Designing a minibinder for a CarD-like/TRCF domain

The surface this binder covers is a group of β-strands and neighbouring loops on a CarD-like/TRCF RNAP-interacting domain-containing protein from Lachnospiraceae. The 68-residue minibinder pairs its fourth strand with a target strand and lays its first helix across the adjoining side chains. All structures and effects on binding described here come from computational prediction, not from experiments.

Target sequence: MKEYKVGDYLVHETNGVCTVDEIKEMALAGRGSEKLYYILAPVYHAKSQVVTPVQSEKVRIRDVKPKEELEKLYDEVLDLDIIEADNDRQRGEKYKEKIACFEPLELARVVKTVYTRRLIRIKEGKKVMAQDEKMLDIAGKKLFEEMAFSFHEDIDEVRNKFLGRIKID

Starting binder sequence: EEFYEPISDKDKKIVKELAKDFLKREGLSPDKIVFKKRNGQMIVYVKDSGRVGVYKDGDSFTFTILSQ

Backbone model:
């Protein structure tokens, strides 16, 4: 596992793109439990702080994906298969499974799935599904924050460009 | 909604110390911390009409100043 230094950027599984503000030893589980923790500052969520062990087996951290990798998503989304499910419960479970992959491509699959379903329901004069809109918010936020950070671009512009590539005939 | 773990009684000591450090970094006084354990895993600290949301996910803790 890569070690990060103060001032580095990383992606925290739950909190997205963060800066490492401090690395400190703490005995949070009592005497003799000393271990190192990152003190992280989410880049897009001011007035927040994340405290996470340097060596966590429960919460993942990774490098921010490079621009060259992430910009391919604009083309890859064109042919990306959507998530198929038999019912709303199964679909919700599959959304969570894909988000838990901790991979931009799988986040893009969730986003494409829920956005495609939104477009179809609107075309059919139906109300959009609350579950889908919730997942679009969760997966979209994670995906578009990382893309925007890596590209040094505005989140809304990245989101609009990405979603604009998703069409139904 | 995202799922986060409940804040246990064992966690309260940890959360109190970390919340104090967080408040200091935000330029706020840590001496006015009030624990409110809410169903659904958020402890709300009241300090001069401000609140701090606390979220546990695995062995990671997140602290956020909540709007009034």

Each round makes one or more replacements in the running best, which at first is the starting binder.

What does Ile65→Leu do in the binder's fourth strand, where isoleucine rests against target Lys47 and shares a backbone hydrogen bond with it? The replacement is predicted to be tolerated, with no clear gain, so the starting design stays. Leucine keeps both interactions, which suggests that the branching of this side chain matters little.

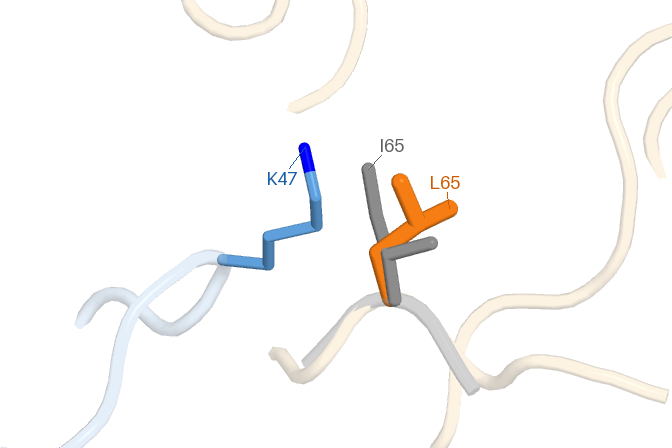
Ile65→Leu beside target Lys47, with the old side chain in gray, the new one in orange and the target residue in blue. In every panel, a dashed line is a polar contact in that particular model; the discussion ignores those that don't recur across predictions.

How does Phe35→Leu fare in the binder's first strand, where phenylalanine has no lasting contact with the target? It is predicted to stabilize the complex and becomes part of the running best. Leucine makes no steady contact either, so the interface does not explain the gain. A better fit within the binder's own fold is one possibility.

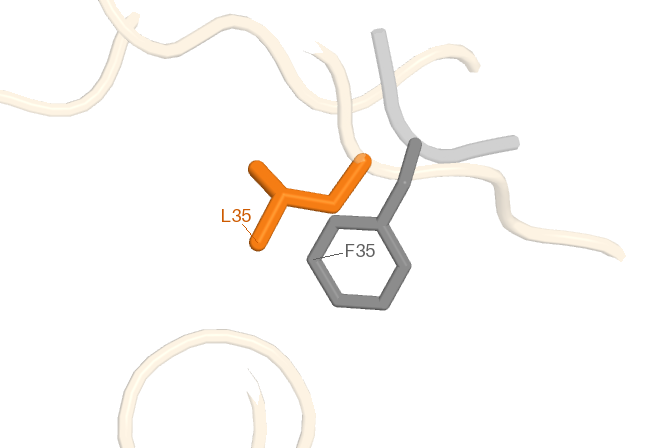
Phe35→Leu, with no target residue near enough to be drawn.

What follows from Arg25→Tyr + Thr62→Leu + Thr64→His + Ile65→Gln? Binder Arg25 forms a salt bridge with target Glu22, the threonines hydrogen-bond to target Asn15 and Ser48 respectively, and the isoleucine pairs with target Lys47. The set is predicted to be damaging and is dropped. The salt bridge and the threonines' hydrogen bonds disappear: leucine only grazes the target, and histidine simply leans on target Ser48. Glutamine keeps the isoleucine's contacts, so the lost polar interactions are a plausible cause.

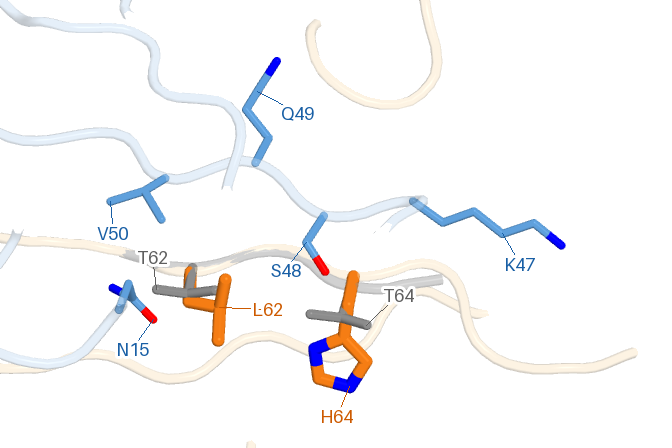
Thr62→Leu + Thr64→His with target Asn15, Lys47, Ser48, Gln49 and Val50.

How does the complex respond to Leu18→Tyr + Asp57→Glu + Phe61→Ala + Phe63→Trp? The leucine sits on a hydrophobic patch of target Met26, Leu28 and Val51, the aspartate hydrogen-bonds to target Thr14, and the phenylalanines pair through their backbones with target Val51 and Gln49. This combination is predicted to destabilize the complex severely and is discarded. No reliable bound arrangement emerges, so new contacts cannot be read. Resizing several hydrophobic side chains at once may spoil the fit of helix and strand.

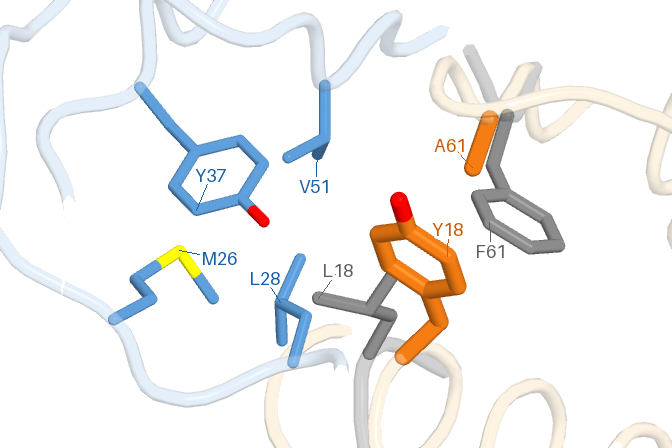
Leu18→Tyr + Phe61→Ala with target Met26, Leu28, Tyr37 and Val51.

What about Glu17→Asp + Leu18→Ile + Glu26→Lys + Asp59→Ala? In the binder, Glu17 has no steady partner, Leu18 covers the hydrophobic patch, and Glu26 brushes target Lys47. Binder Asp59 lies against target Pro53 and Lys58 and hydrogen-bonds to target Ser56. Together the replacements are predicted to be damaging, and none is kept. Isoleucine reaches only target Leu28, and alanine only target Pro53. These losses appear to outweigh the new contacts, which include a hydrogen bond from binder Lys26 to the backbone of target Ala46.

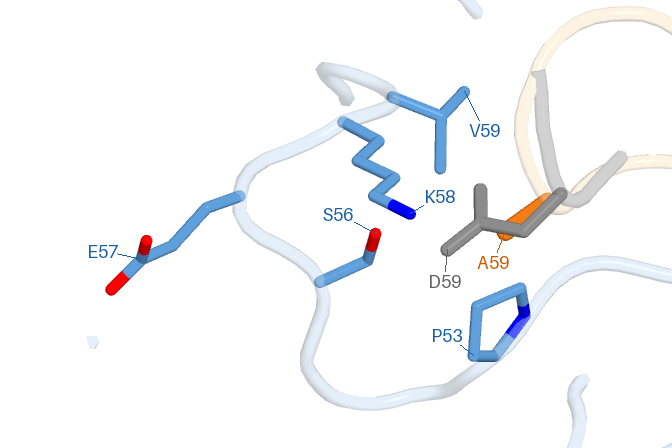
Asp59→Ala with target Pro53, Ser56, Glu57, Lys58 and Val59.

Where does Ile14→Val + Glu17→Asp + Leu18→Asp + Phe63→Pro lead? Binder Ile14 touches target Leu28, the leucine covers the surrounding patch, the glutamate has no regular contact, and the phenylalanine pairs with target Gln49. The variant is predicted to be highly damaging and is set aside, its position on the target uncertain. Aspartate would bring a charge onto a nonpolar surface, and proline lacks the amide hydrogen used in strand pairing, so either could contribute.

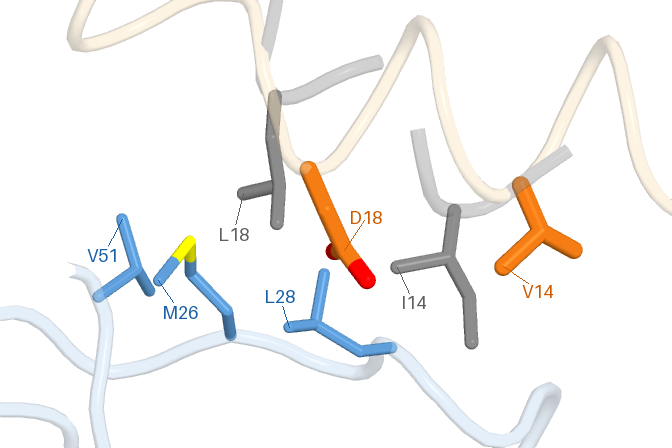
Leu18→Asp + Ile14→Val, laid onto the earlier design's pose, with target Met26, Leu28 and Val51.

What is the effect of Asp57→Arg, a charge reversal in the binder's third strand at the residue that hydrogen-bonds to target Thr14? It is predicted to be tolerated, leaving the running best unchanged. Arginine forms a salt bridge with target Glu13 and lies along target Thr14, while binder Phe3 gains contact with target Lys96. The new interactions may roughly repay the lost hydrogen bond.

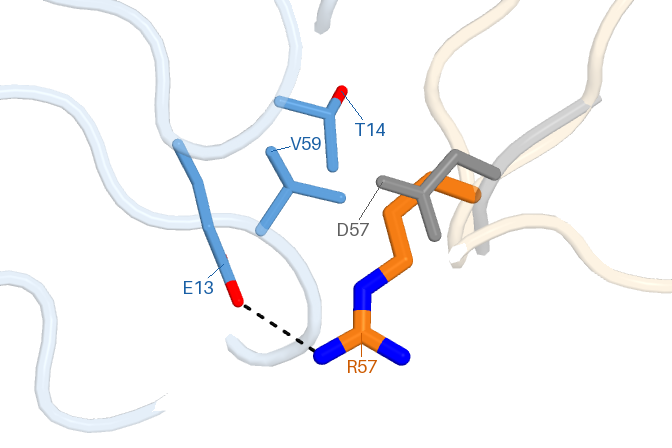
Asp57→Arg with target Glu13, Thr14 and Val59.

What happens with Phe22→Leu in the binder's helix, where the ring rests on target Ser48 and Gln49? This replacement is predicted to destabilize the complex, so phenylalanine stays. Leucine only skims target Gln49, and binder Ile65 no longer nestles against target Lys47. The broad ring probably fills the space between the helix and the target strand in a way that a smaller side chain cannot.

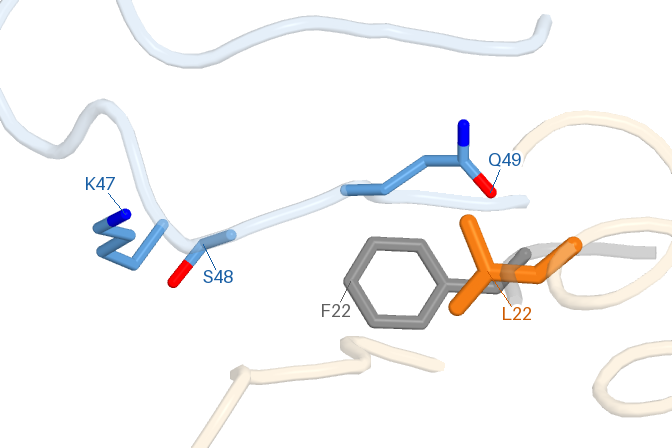
Phe22→Leu with target Lys47, Ser48 and Gln49.

How does Leu18→Phe + Arg25→Leu + Asp59→Glu + Thr62→Phe compare? On the target, the old residues engage the hydrophobic patch, Glu22, the Pro53, Ser56 and Lys58 cluster, and Asn15, respectively. The set is predicted to be severely damaging and is not carried forward. Binder Phe18 reaches more widely, adding target Lys24, Tyr37 and Ile39, but leaves target Leu28. The salt bridge to target Glu22 and the hydrogen bond to target Asn15 vanish, and the glutamate loses target Lys58. Broader contact apparently does not make up for well-matched partners.

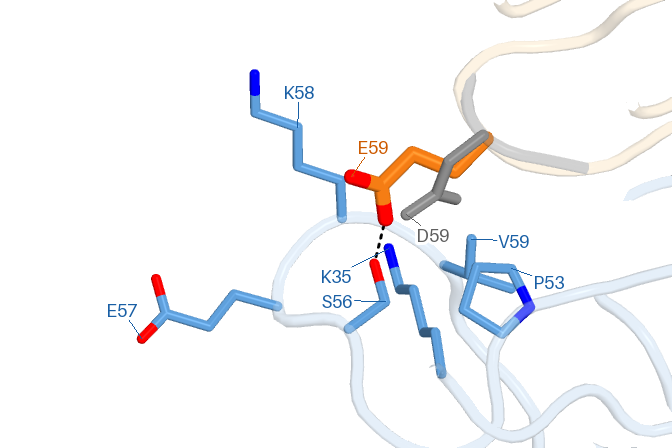
Asp59→Glu with target residues including Pro53, Ser56 and Lys58.

What does Phe63→His do at a binder position whose steady contact is a backbone hydrogen bond with target Gln49? It is predicted to destabilize the complex greatly, and phenylalanine is retained. The backbone bond survives, so the contacts do not explain the loss. The nonpolar ring may support the packing that holds the binder's strand in place, a job for which the smaller, more polar histidine would be poorly suited.

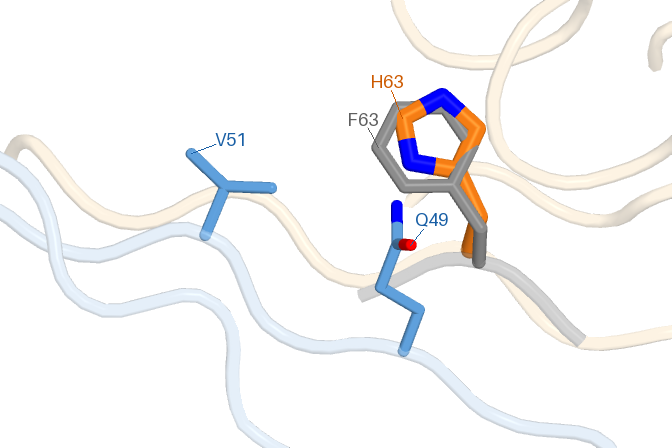
Phe63→His with target Gln49 and Val51.

And Thr64→Ile, where the binder's threonine hydrogen-bonds to target Ser48? This round is predicted to be neutral, and the running best stands. Isoleucine cannot make that bond but settles against the same serine, suggesting that the bond is dispensable or that packing can stand in for it.

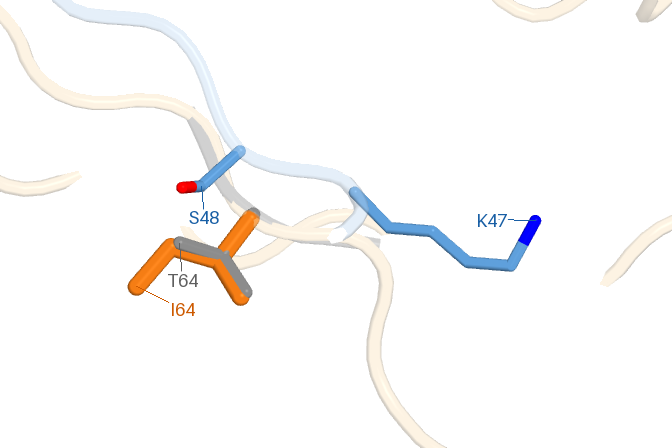
Thr64→Ile with target Lys47 and Ser48.

What comes of Asp59→Trp + Phe61→Leu + Thr62→His + Phe63→Asn? The aspartate meets target Pro53, Ser56 and Lys58, the threonine bonds to target Asn15, and the phenylalanines pair with target Val51 and Gln49. The combination is predicted to be very damaging and is dropped. The binder cannot be placed with confidence. Losing binder Phe63 could be enough, given the histidine result, although the other replacements may add to the harm.

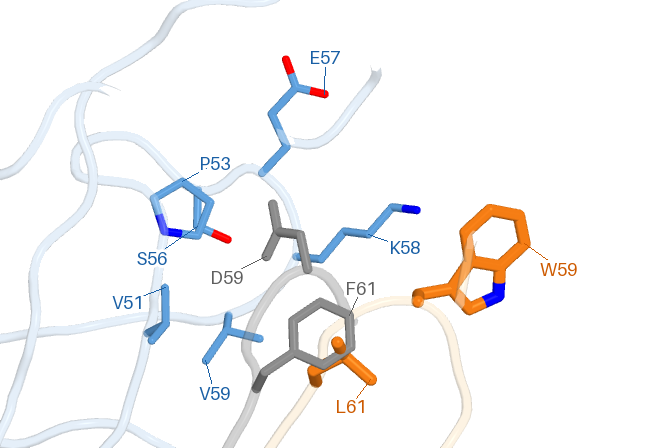
Asp59→Trp + Phe61→Leu, laid onto the earlier design's pose, with target residues including Val51, Pro53, Ser56 and Lys58.

How does Ile65→Leu fare now that the binder carries Leu35, with the isoleucine still against target Lys47? Once more it is predicted to be tolerated without benefit, and isoleucine stays. The backbone bond and side-chain contact both persist, consistent with the two isomers being interchangeable here.

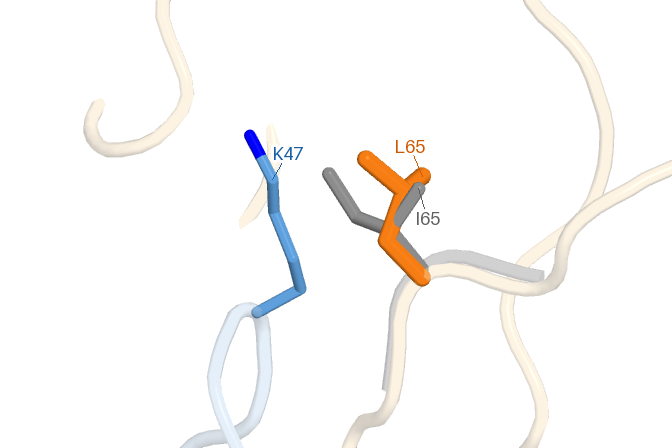
Ile65→Leu next to target Lys47.

What is the result of Glu17→Ile + Leu28→Ile + Ser29→Asp + Arg38→Glu, all at binder positions without steady target contact? The complex is predicted to be about as stable as before, so the set is not adopted. Binder Ile17 just reaches the target's Leu28, and binder Thr62 gains contact with target Val50. The other new residues still have no steady target partner, which may be why so little changes.

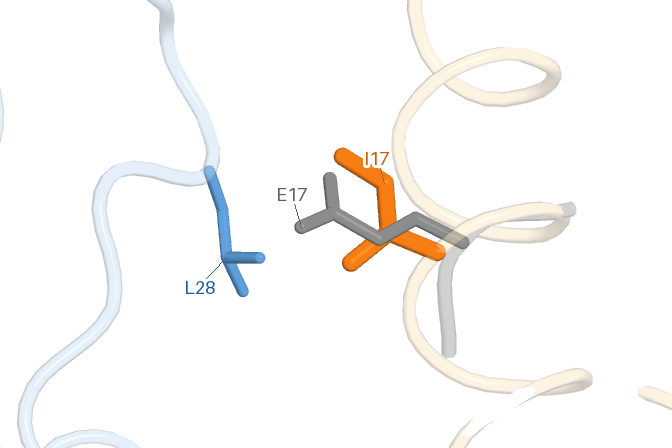
Glu17→Ile with target Leu28.

What does Glu17→Ile + Asp57→Lys + Phe61→Tyr + Thr64→Lys bring? The glutamate has no steady partner, the aspartate and threonine hydrogen-bond to target Thr14 and Ser48, and the phenylalanine pairs with target Val51. The set is predicted to be advantageous and becomes the running best. Binder Lys57 forms a salt bridge with target Glu13 and lies against target Thr14 and Val59. Tyrosine keeps the backbone pairing, while binder Ile17 and Lys64 make only glancing contacts. No single replacement can take the credit, especially as arginine bridges to the same glutamate without a gain. Several small effects may add up.

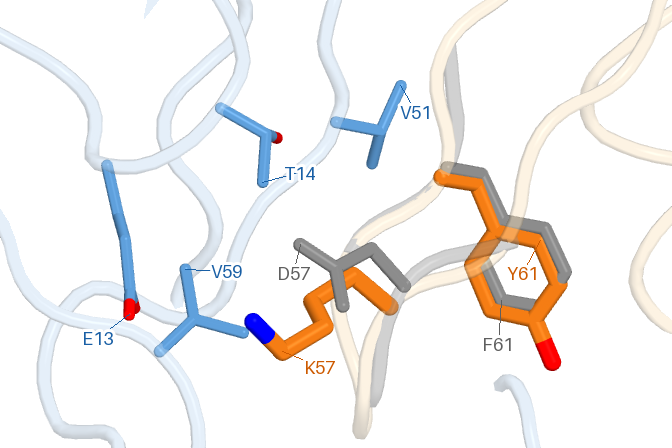
Asp57→Lys + Phe61→Tyr with target Glu13, Thr14, Val51 and Val59.

How does this running best respond to Lys57→Ile + Tyr61→Gln + Phe63→Tyr + Lys64→Asp? Binder Lys57 bridges to target Glu13, the aromatic residues pair with target Val51 and Gln49, and binder Lys64 lightly brushes target Asn15, Lys47 and Ser48. These replacements are predicted to destabilize the complex sharply and are discarded. There is no dependable bound structure to inspect. Isoleucine cannot keep the salt bridge, and more polar side chains at binder positions 61 and 63 may unsettle the pairing strand.

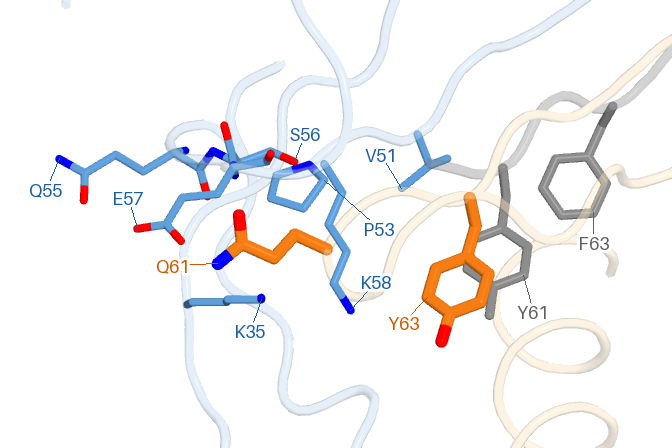
Tyr61→Gln + Phe63→Tyr, laid onto the earlier design's pose, with target residues including Val51, Pro53 and Ser56.

The best design overall carries Glu17→Ile + Phe35→Leu + Asp57→Lys + Phe61→Tyr + Thr64→Lys. Its interface is modelled with confidence, and its complex is predicted to be far more stable than that of the starting design.

Final binder sequence: EEFYEPISDKDKKIVKILAKDFLKREGLSPDKIVLKKRNGQMIVYVKDSGRVGVYKKGDSYTFKILSQ

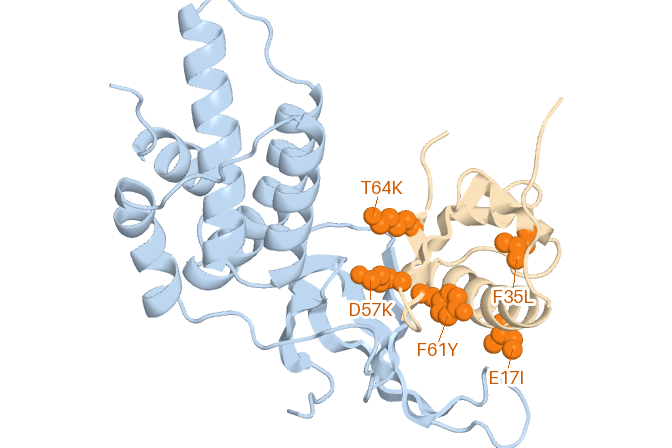
The whole final complex, with the target in pale blue, the binder in pale orange and the side chains that differ from the start as orange spheres.

For this target, the predictions favor a binder strand whose positions 61, 63 and 65 pair with the backbone of target Val51, Gln49 and Lys47, alongside a helix that covers the hydrophobic patch. The clearest side-chain preferences are phenylalanine at binder positions 22 and 63 and, away from the interface, leucine over phenylalanine at 35. Position 61 accommodates phenylalanine or tyrosine, while 57, 64 and 65 allow some variety, with lysine at 57 complementing target Glu13.

Evidence from combined replacements is less direct, but it favors keeping binder Leu18 on target Met26, Leu28 and Val51, binder Arg25 opposite target Glu22, binder Asp59 by target Ser56 and Lys58, and binder Thr62 on target Asn15. Binder Ile14, Asp21 and Ser60 round out the modelled interface against target Leu28, Lys24 and His12, though none is tested alone. The predictions argue against shrinking position 22 or replacing the ring at 63 and, more tentatively, against charge or extra bulk at 18, proline in the pairing strand, and large side chains at 62.